Side-chain replacements in an antibody Fv designed against Rpo5

The target is DNA-directed RNA polymerase subunit Rpo5, with the sequence: MTKKFNVLEHELVPDHILLTEEETQEVLKKYGITRGQLPKIKASDVVVKQIGAKPGDVIKIIRKSLTAGRAVAYRLVIE

The starting Fv, numbered sequentially along its heavy (HC) and light (LC) chains, is: VH: QVQLVQSGGGLVKPGGSLRLSCAASGFTLTYGKMSWIRQAPGKGLEWVSDIETSSDATEYADFVKGRLTISRDNVKNSMYLHMNSLRVEDTAVYYCARDDGIFDVWGQGTLVTVSA VL: EIVMTQSPGTLSLSPGETATLSCRASQMIFDGSLAWYQQRRGQAPRLLIYGASNRATDTPDRFRGSGSGTDFILTISRLEPEDFAVYYCQYGFVVPSTFGQGTKLEIK

The two are predicted to dock like this:
């Protein structure tokens, strides 16, 4: 199959937003935490690759929750 | 209708092994995070482990280090907790939950009893 | 690790009264990841409040979350018989995810 699949447009995929280093530092400083304390996502993830995130980057994930409306989470990209 | 249905569990001797299952319906596990939370009899809730279900990134509480393994199966839309080297203090009800930093969907719980 | 400390351990009240449950974090936390759960006897926990103050689906409006920083409050007005249960706060923004030890709300 030669056609590139755009996983970001798949109906079940939450929004994944790659943070800049400045945005990352703002999040970490605001909440008094280190990168290592964030939940992890692997660089091999299709969405992580699609948005160009690399190990050490932080991504913001936005998902609709039937119970809680809209959920926001952060992930540290790892190997 | 969104739900998590658990199975597995039971009575096992110390040093033994069990596999807990958590099947999702009404949503797909992919591109999310799932957790196991336990509750010893008469005690509070204690987070055990989670898995990021698109890349299989895993996290474990320190008290289970090396003894428990979380996994998932996309075909069965299920998550598992593989428990080894069980101890009496692992006796608890184990819940699976959908995890967005908060636990918005919970399974019904599965009792694990570790007794000689 | 961020430690969540709840108080009181047990709160004895009558239906119709107002309950005030406290949750304190060991450091400043992100309010958007502070949650409260209700667990009735013999049941799984259920989400009541997320983001410190937002009611989850089907949470009655007599449940109100408030607070910020390190100090968070769950207020339950006009207590109903079904409200007598155990309540947990939880913070899941970081690893490990942590729960408070719980507050048991029991009938006087």

Nothing here rests on binding measurements, as every structure and outcome is computed.

The first candidate, HC S55D + LC I29L, is predicted to hurt binding severely. In the starting design, HC S55 hydrogen-bonds to the backbone of target K42 and lies against target D45, while LC I29 only grazes target Y31. The candidate cannot be placed reliably on the target. Repulsion between the new aspartate and target D45 is a plausible cause, but the effects of the two replacements cannot be separated. The starting design remains the baseline.

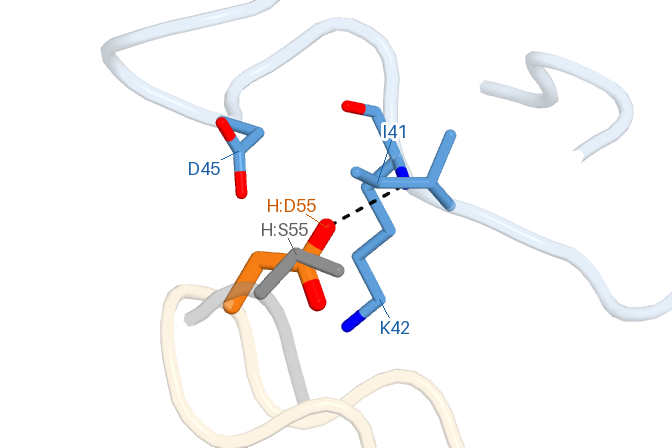
HC S55D beside target I41, K42 and D45, with the old side chain in gray, the new one in orange and target residues in blue. Only one of the repeated predictions is pictured each time, with dashes for its possible hydrogen bonds; the description keeps to bonds found in a majority of the models.

Swapping in HC D100E is expected to make the Fv a stronger binder. The aspartate in CDR-H3 forms a salt bridge with target R63 and rests on target A71, whereas the glutamate hydrogen-bonds to target S65. LC Y50 also shifts its hydrogen bond from the backbone of target A68 to that of target T67. The extra methylene gives the same charge more reach, though this exchange of contacts does not clearly explain the gain. The candidate becomes the baseline.

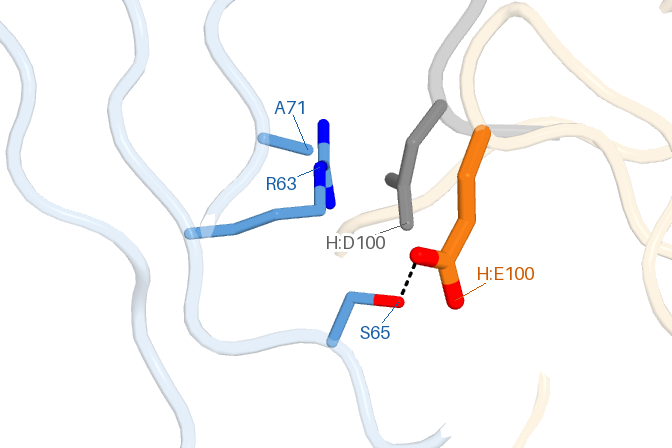
HC D100E with target R63, S65 and A71.

Introduced into this baseline, LC V95G produces a large loss in predicted binding. The valine in CDR-L3 makes a main-chain hydrogen bond with the backbone of target Q37 and sits against target P39. With glycine, no dependable binding mode emerges. Glycine could in principle make the same bond, so the loss probably reflects the missing nonpolar side chain and a more flexible loop. Valine is retained.

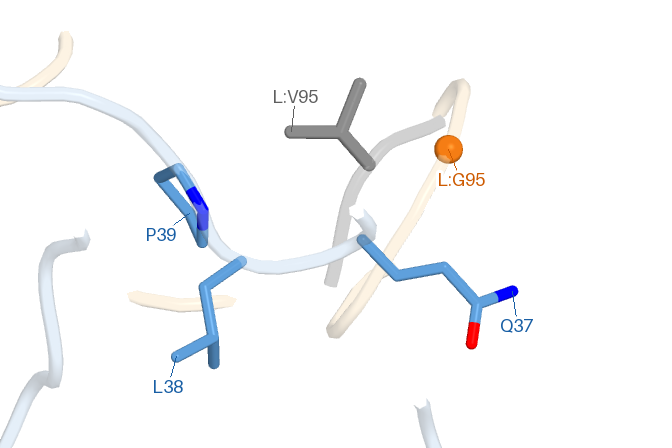
LC V95G with target Q37, L38 and P39.

With LC I29A in place, the modelled affinity rises. The isoleucine in CDR-L1 has no persistent contact in the baseline, and alanine only brushes target Y31. Its neighbors gain more, as LC M28 now meets target Y31 and LC F30 reaches target V72. A small residue may let the loop settle against the target, outweighing losses that include the hydrogen bonds from HC E100 to target S65 and from LC Y50 to target T67. The replacement is carried forward.

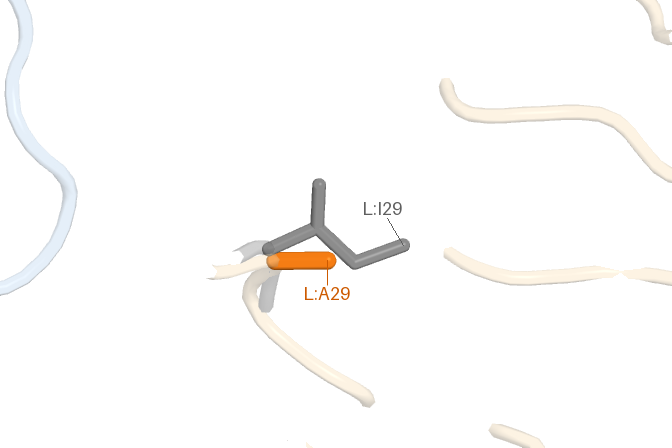
LC I29A, with no target residue near enough to be drawn.

LC N54S seems not to matter for predicted binding. Neither asparagine nor serine at this CDR-L2 position holds a contact with the target, so exchanging one small polar group for another has little to disturb. A salt bridge appears between HC E100 and target R63 without a net benefit, and the baseline is unchanged.

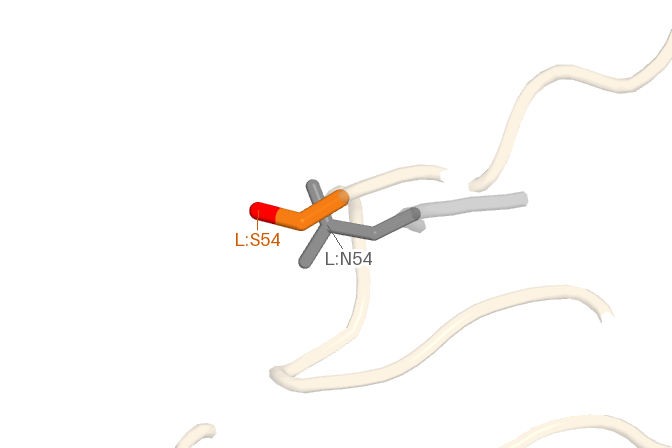
LC N54S, with no target residue within drawing range.

Swapping in LC V95L leaves a weaker binder in the prediction. Leucine preserves the backbone hydrogen bond to target Q37 and the contact with target P39, and it also touches target L38. The contacts therefore do not explain the loss. Since glycine also fares poorly, the compact, β-branched valine may be what best supports the shape of the loop, and it stays.

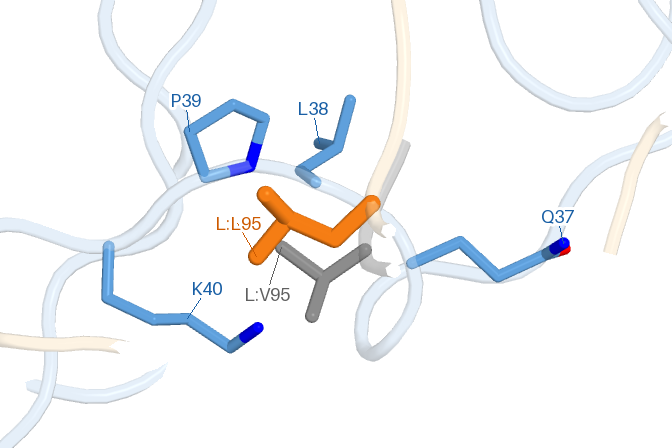
LC V95L with target Q37, L38, P39 and K40.

Placed in the baseline, LC F30P produces a large computed loss in binding. The phenylalanine spans target Y31 and V72, whereas proline lies against target K30 and Y31 and no longer reaches target V72. Nearby, LC Q27 loses its hydrogen bond to the backbone of target Y31, LC M28 leaves that residue, and LC F93 parts from target I33. Removing the aromatic ring while constraining the backbone appears to unsettle the whole hydrophobic patch. The candidate is set aside.

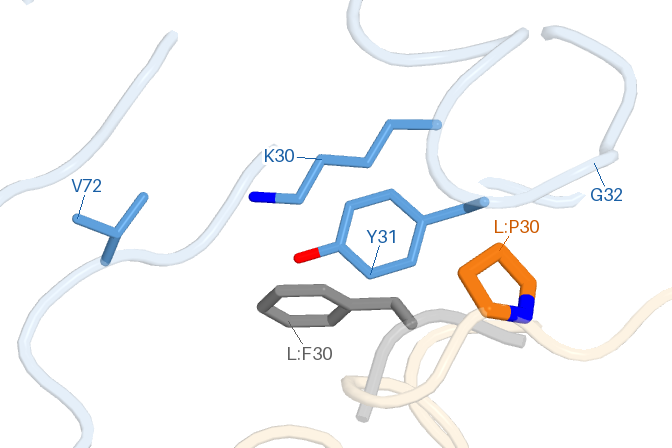
LC F30P with target K30, Y31, G32 and V72.

With LC V94L introduced, the predicted affinity falls sharply. Both side chains rest on target I33 and Q37, but in the candidate LC Q27 loses its hydrogen bond to the backbone of target G32. The longer leucine may crowd a snug site and displace the adjacent CDR-L1. A new salt bridge between HC E52 and target R75 does not make up the difference, and valine is kept.

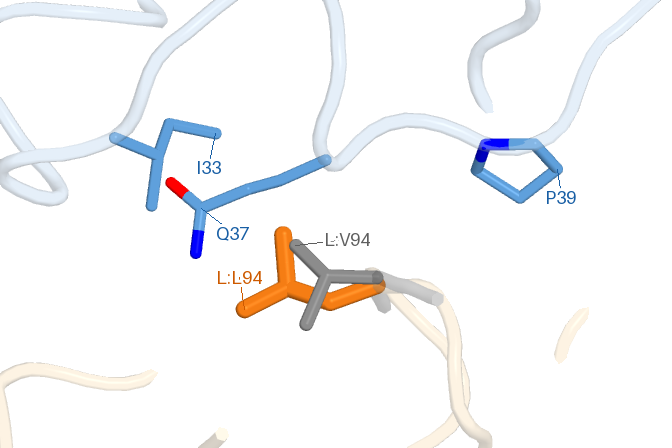
LC V94L with target I33, Q37 and P39.

The pair HC S55N + LC F93Y appears to damage modelled binding greatly. In the baseline, HC S55 bonds to the backbone of target K42, and LC F93 nestles among target Y31, I33 and Y74. The candidate's position on the target is too uncertain for new contacts to be assigned. A tyrosine hydroxyl could be costly to bury in that largely nonpolar site, although this candidate does not isolate either replacement. Neither is adopted.

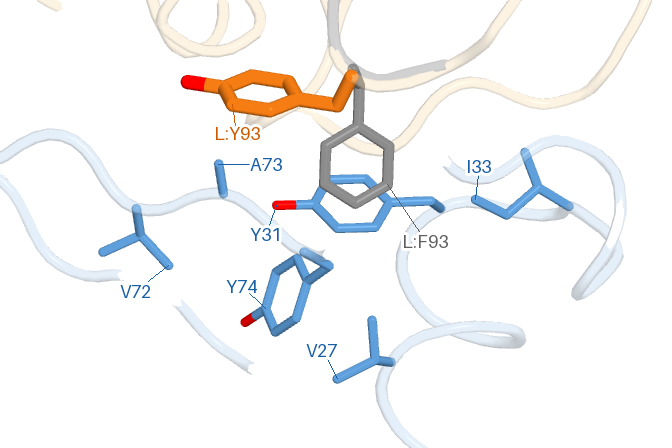
LC F93Y with target V27, Y31, I33, V72, A73 and Y74.

Swapping in LC A29L is expected to weaken binding. Leucine, like alanine, makes only glancing contact with target Y31, so its extra bulk buys no packing. No lost contact accounts for the result, but it agrees with the earlier advantage of alanine over isoleucine and suggests that the loop prefers a small residue here. Alanine remains.

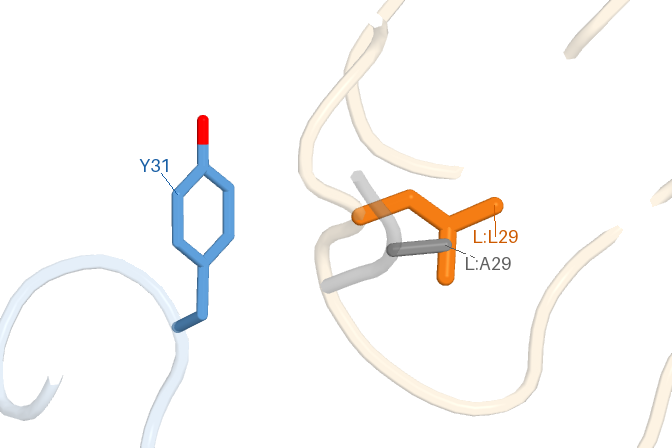
LC A29L with target Y31.

Introduced into the baseline, HC T28V produces no appreciable change in predicted binding. The threonine in CDR-H1 skims target L12, and valine, with a methyl in place of the hydroxyl, sits more fully against it. The nonpolar match is closer but perhaps too peripheral to count. The replacement is not carried forward.

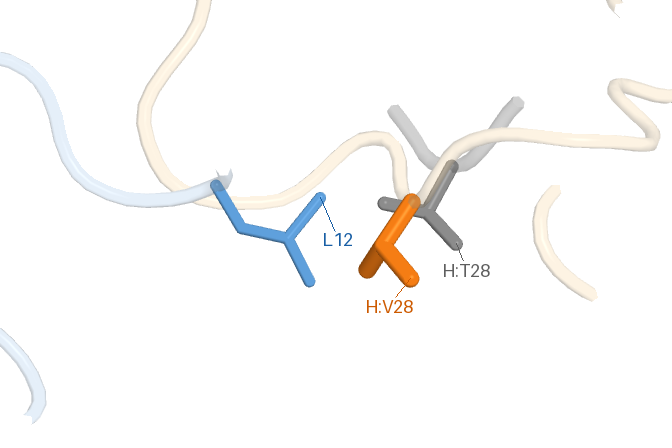
HC T28V with target L12.

With LC D31E + LC F93M introduced, the computed affinity rises. Neither acid at LC position 31 engages the target steadily, and methionine takes over the phenylalanine's contacts with target Y31, I33 and Y74. Elsewhere, HC K33 comes against target R75, and HC E100 gains a salt bridge with target R63 and packing with target A71. Flexible, nonpolar methionine may fit the site better than a rigid ring, but an indirect contribution from LC E31 cannot be excluded. Both replacements enter the baseline.

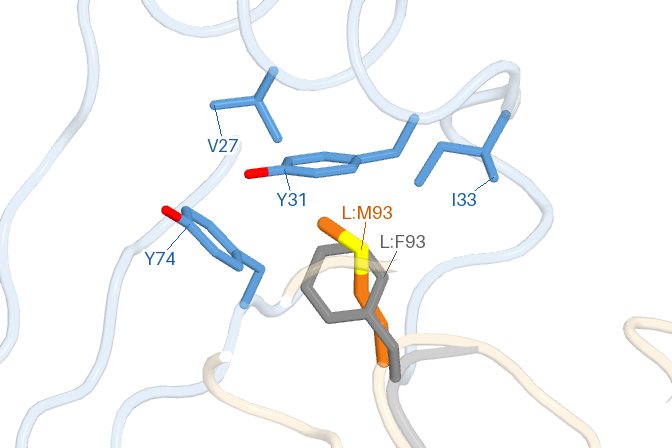
LC F93M with target V27, Y31, I33 and Y74.

The reversion HC E100D seems to make little difference to predicted binding. Aspartate keeps the salt bridge with target R63 and the packing against target R63 and A71. Either acid evidently reaches the arginine in this setting, so the earlier advantage of glutamate may have depended on the surrounding sequence. The baseline keeps glutamate.

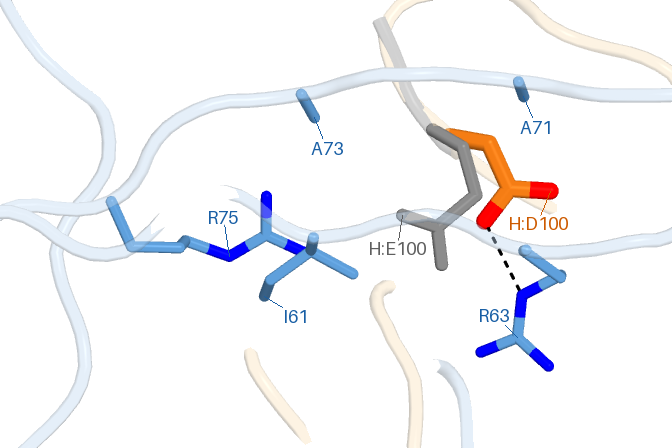
HC E100D with target I61, R63, A71, A73 and R75.

Swapping in LC A29V + LC V94L gives a binder that is predicted to be weaker. LC position 29 still only grazes target Y31, and LC position 94 still lies on target I33 and Q37. The hydrogen bond from LC Q27 to the backbone of target G32 disappears, as it does with LC V94L alone. That recurrence points to the leucine, while the share of LC A29V is unresolved. The baseline stands.

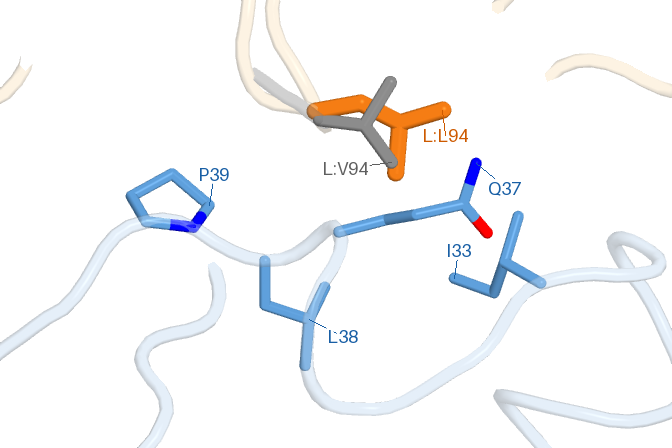
LC V94L with target I33, Q37, L38 and P39.

Brought into the baseline together, HC E100D + LC F30L produce a large loss in modelled binding. The aspartate holds the salt bridge with target R63, though it leaves target A71. The leucine touches only target Y31, where phenylalanine also covers target V72 and Y74. As with proline at this position, LC Q27 loses its bond to target Y31 and LC residue 93 separates from target I33. Because HC E100D alone is about neutral, the missing ring is the likelier cause. The candidate is dropped.

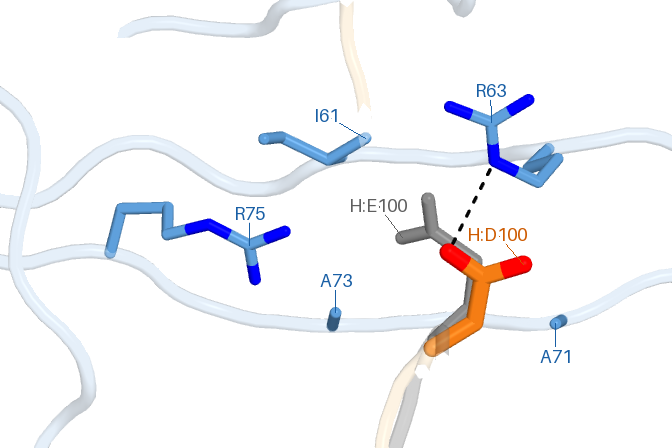
HC E100D, here paired with LC F30L, shown with target I61, R63, A71, A73 and R75.

With LC F30Y in place, the expected affinity falls. Tyrosine maintains contact with target Y31 and Y74 but loses target V72, as proline and leucine do. The penalty is milder than in those candidates, which suggests that the ring preserves part of the fit while its hydroxyl suits the nonpolar surface poorly. Phenylalanine is retained.

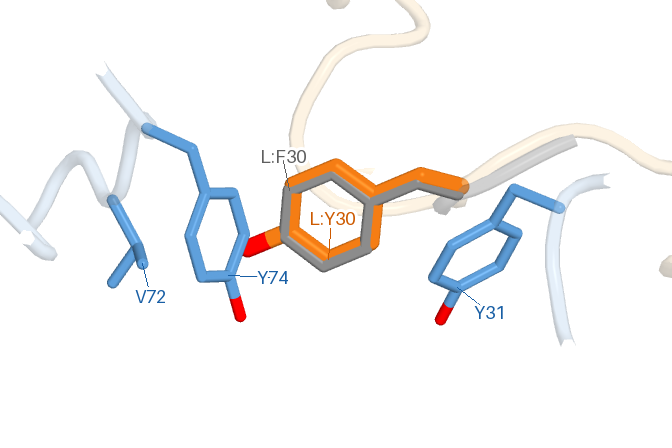
LC F30Y with target Y31, V72 and Y74.

HC S55N + HC E100N seems to have no net effect on computed binding. HC N55 keeps the serine's bond to the backbone of target K42 and adds a hydrogen bond to target D45. HC N100 trades the salt bridge with target R63 for a hydrogen bond and gives up target A71, while HC E52 pairs with target R75. Gains and losses may cancel, or both replacements may be mild. The tolerance of HC N55 here also casts suspicion on LC F93Y in the earlier pair. The baseline is unchanged.

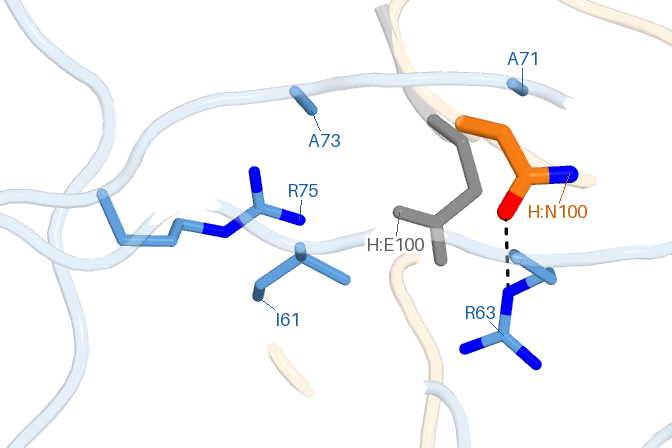
HC E100N with target I61, R63, A71, A73 and R75.

Swapping in HC E59P is predicted to leave a weaker binder. The glutamate in CDR-H2 forms a salt bridge with target K40, whereas proline makes no lasting contact. HC S55 also loses its bond to the backbone of target K42, and HC R98 approaches the similarly charged target R63. Loss of the ion pair probably contributes, perhaps together with backbone strain from proline. Glutamate stays.

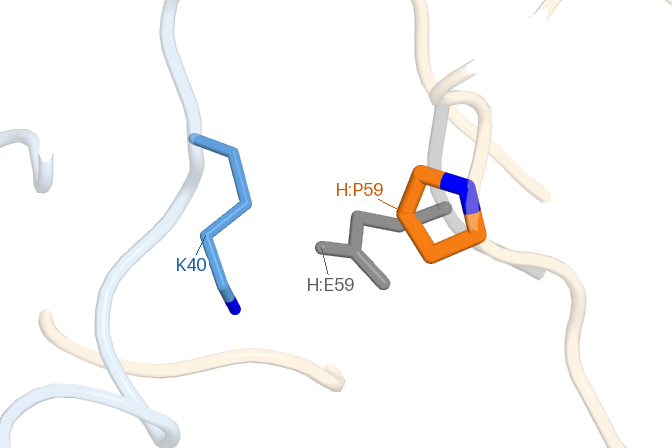
HC E59P with target K40.

The best design overall carries HC D100E + LC I29A + LC D31E + LC F93M. It is predicted to bind far better than the starting Fv, and its interface is modelled with confidence. Its sequence is: VH: QVQLVQSGGGLVKPGGSLRLSCAASGFTLTYGKMSWIRQAPGKGLEWVSDIETSSDATEYADFVKGRLTISRDNVKNSMYLHMNSLRVEDTAVYYCARDEGIFDVWGQGTLVTVSA VL: EIVMTQSPGTLSLSPGETATLSCRASQMAFEGSLAWYQQRRGQAPRLLIYGASNRATDTPDRFRGSGSGTDFILTISRLEPEDFAVYYCQYGMVVPSTFGQGTKLEIK

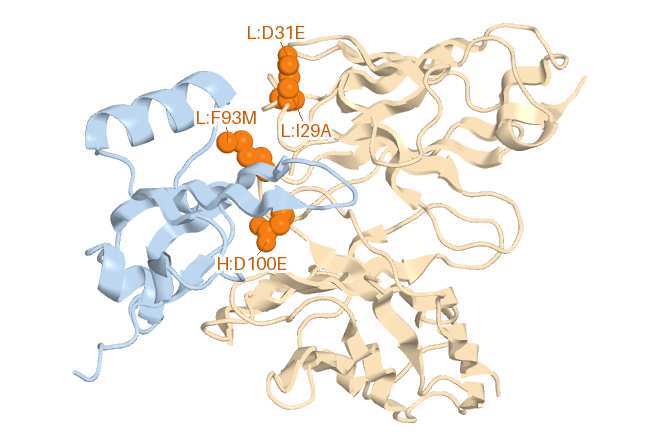
The whole final complex, with the target in pale blue, the binder in pale orange and the side chains that differ from the start as orange spheres.

The predictions favor, above all, a closely fitted nonpolar surface on the light chain. Against target Y31, I33, V72 and Y74, they prefer phenylalanine at LC 30, supported by a small alanine at LC 29, and a nonpolar residue at LC 93, where methionine does best in the company of LC E31. Valines at LC 94 and LC 95 suit the stretch around target Q37 and P39. LC Q27, LC Y50 and LC T57 add hydrogen bonds to the target backbone, although these positions are not themselves varied.

On the heavy chain, the predictions favor polar complementarity: glutamate at HC 59 for target K40, an acid or possibly an amide at HC 100 for target R63, and a small, neutral hydrogen-bonding residue at HC 55 beside target K42 and D45. HC 28 and LC 54 tolerate the conservative replacements tried. The changes to avoid are bulk at LC 29, loss or hydroxylation of the ring at LC 30, leucine at LC 94 or LC 95, glycine at LC 95 and proline at HC 59. On the weaker evidence of paired replacements, the predictions also disfavor tyrosine at LC 93 and an acid at HC 55.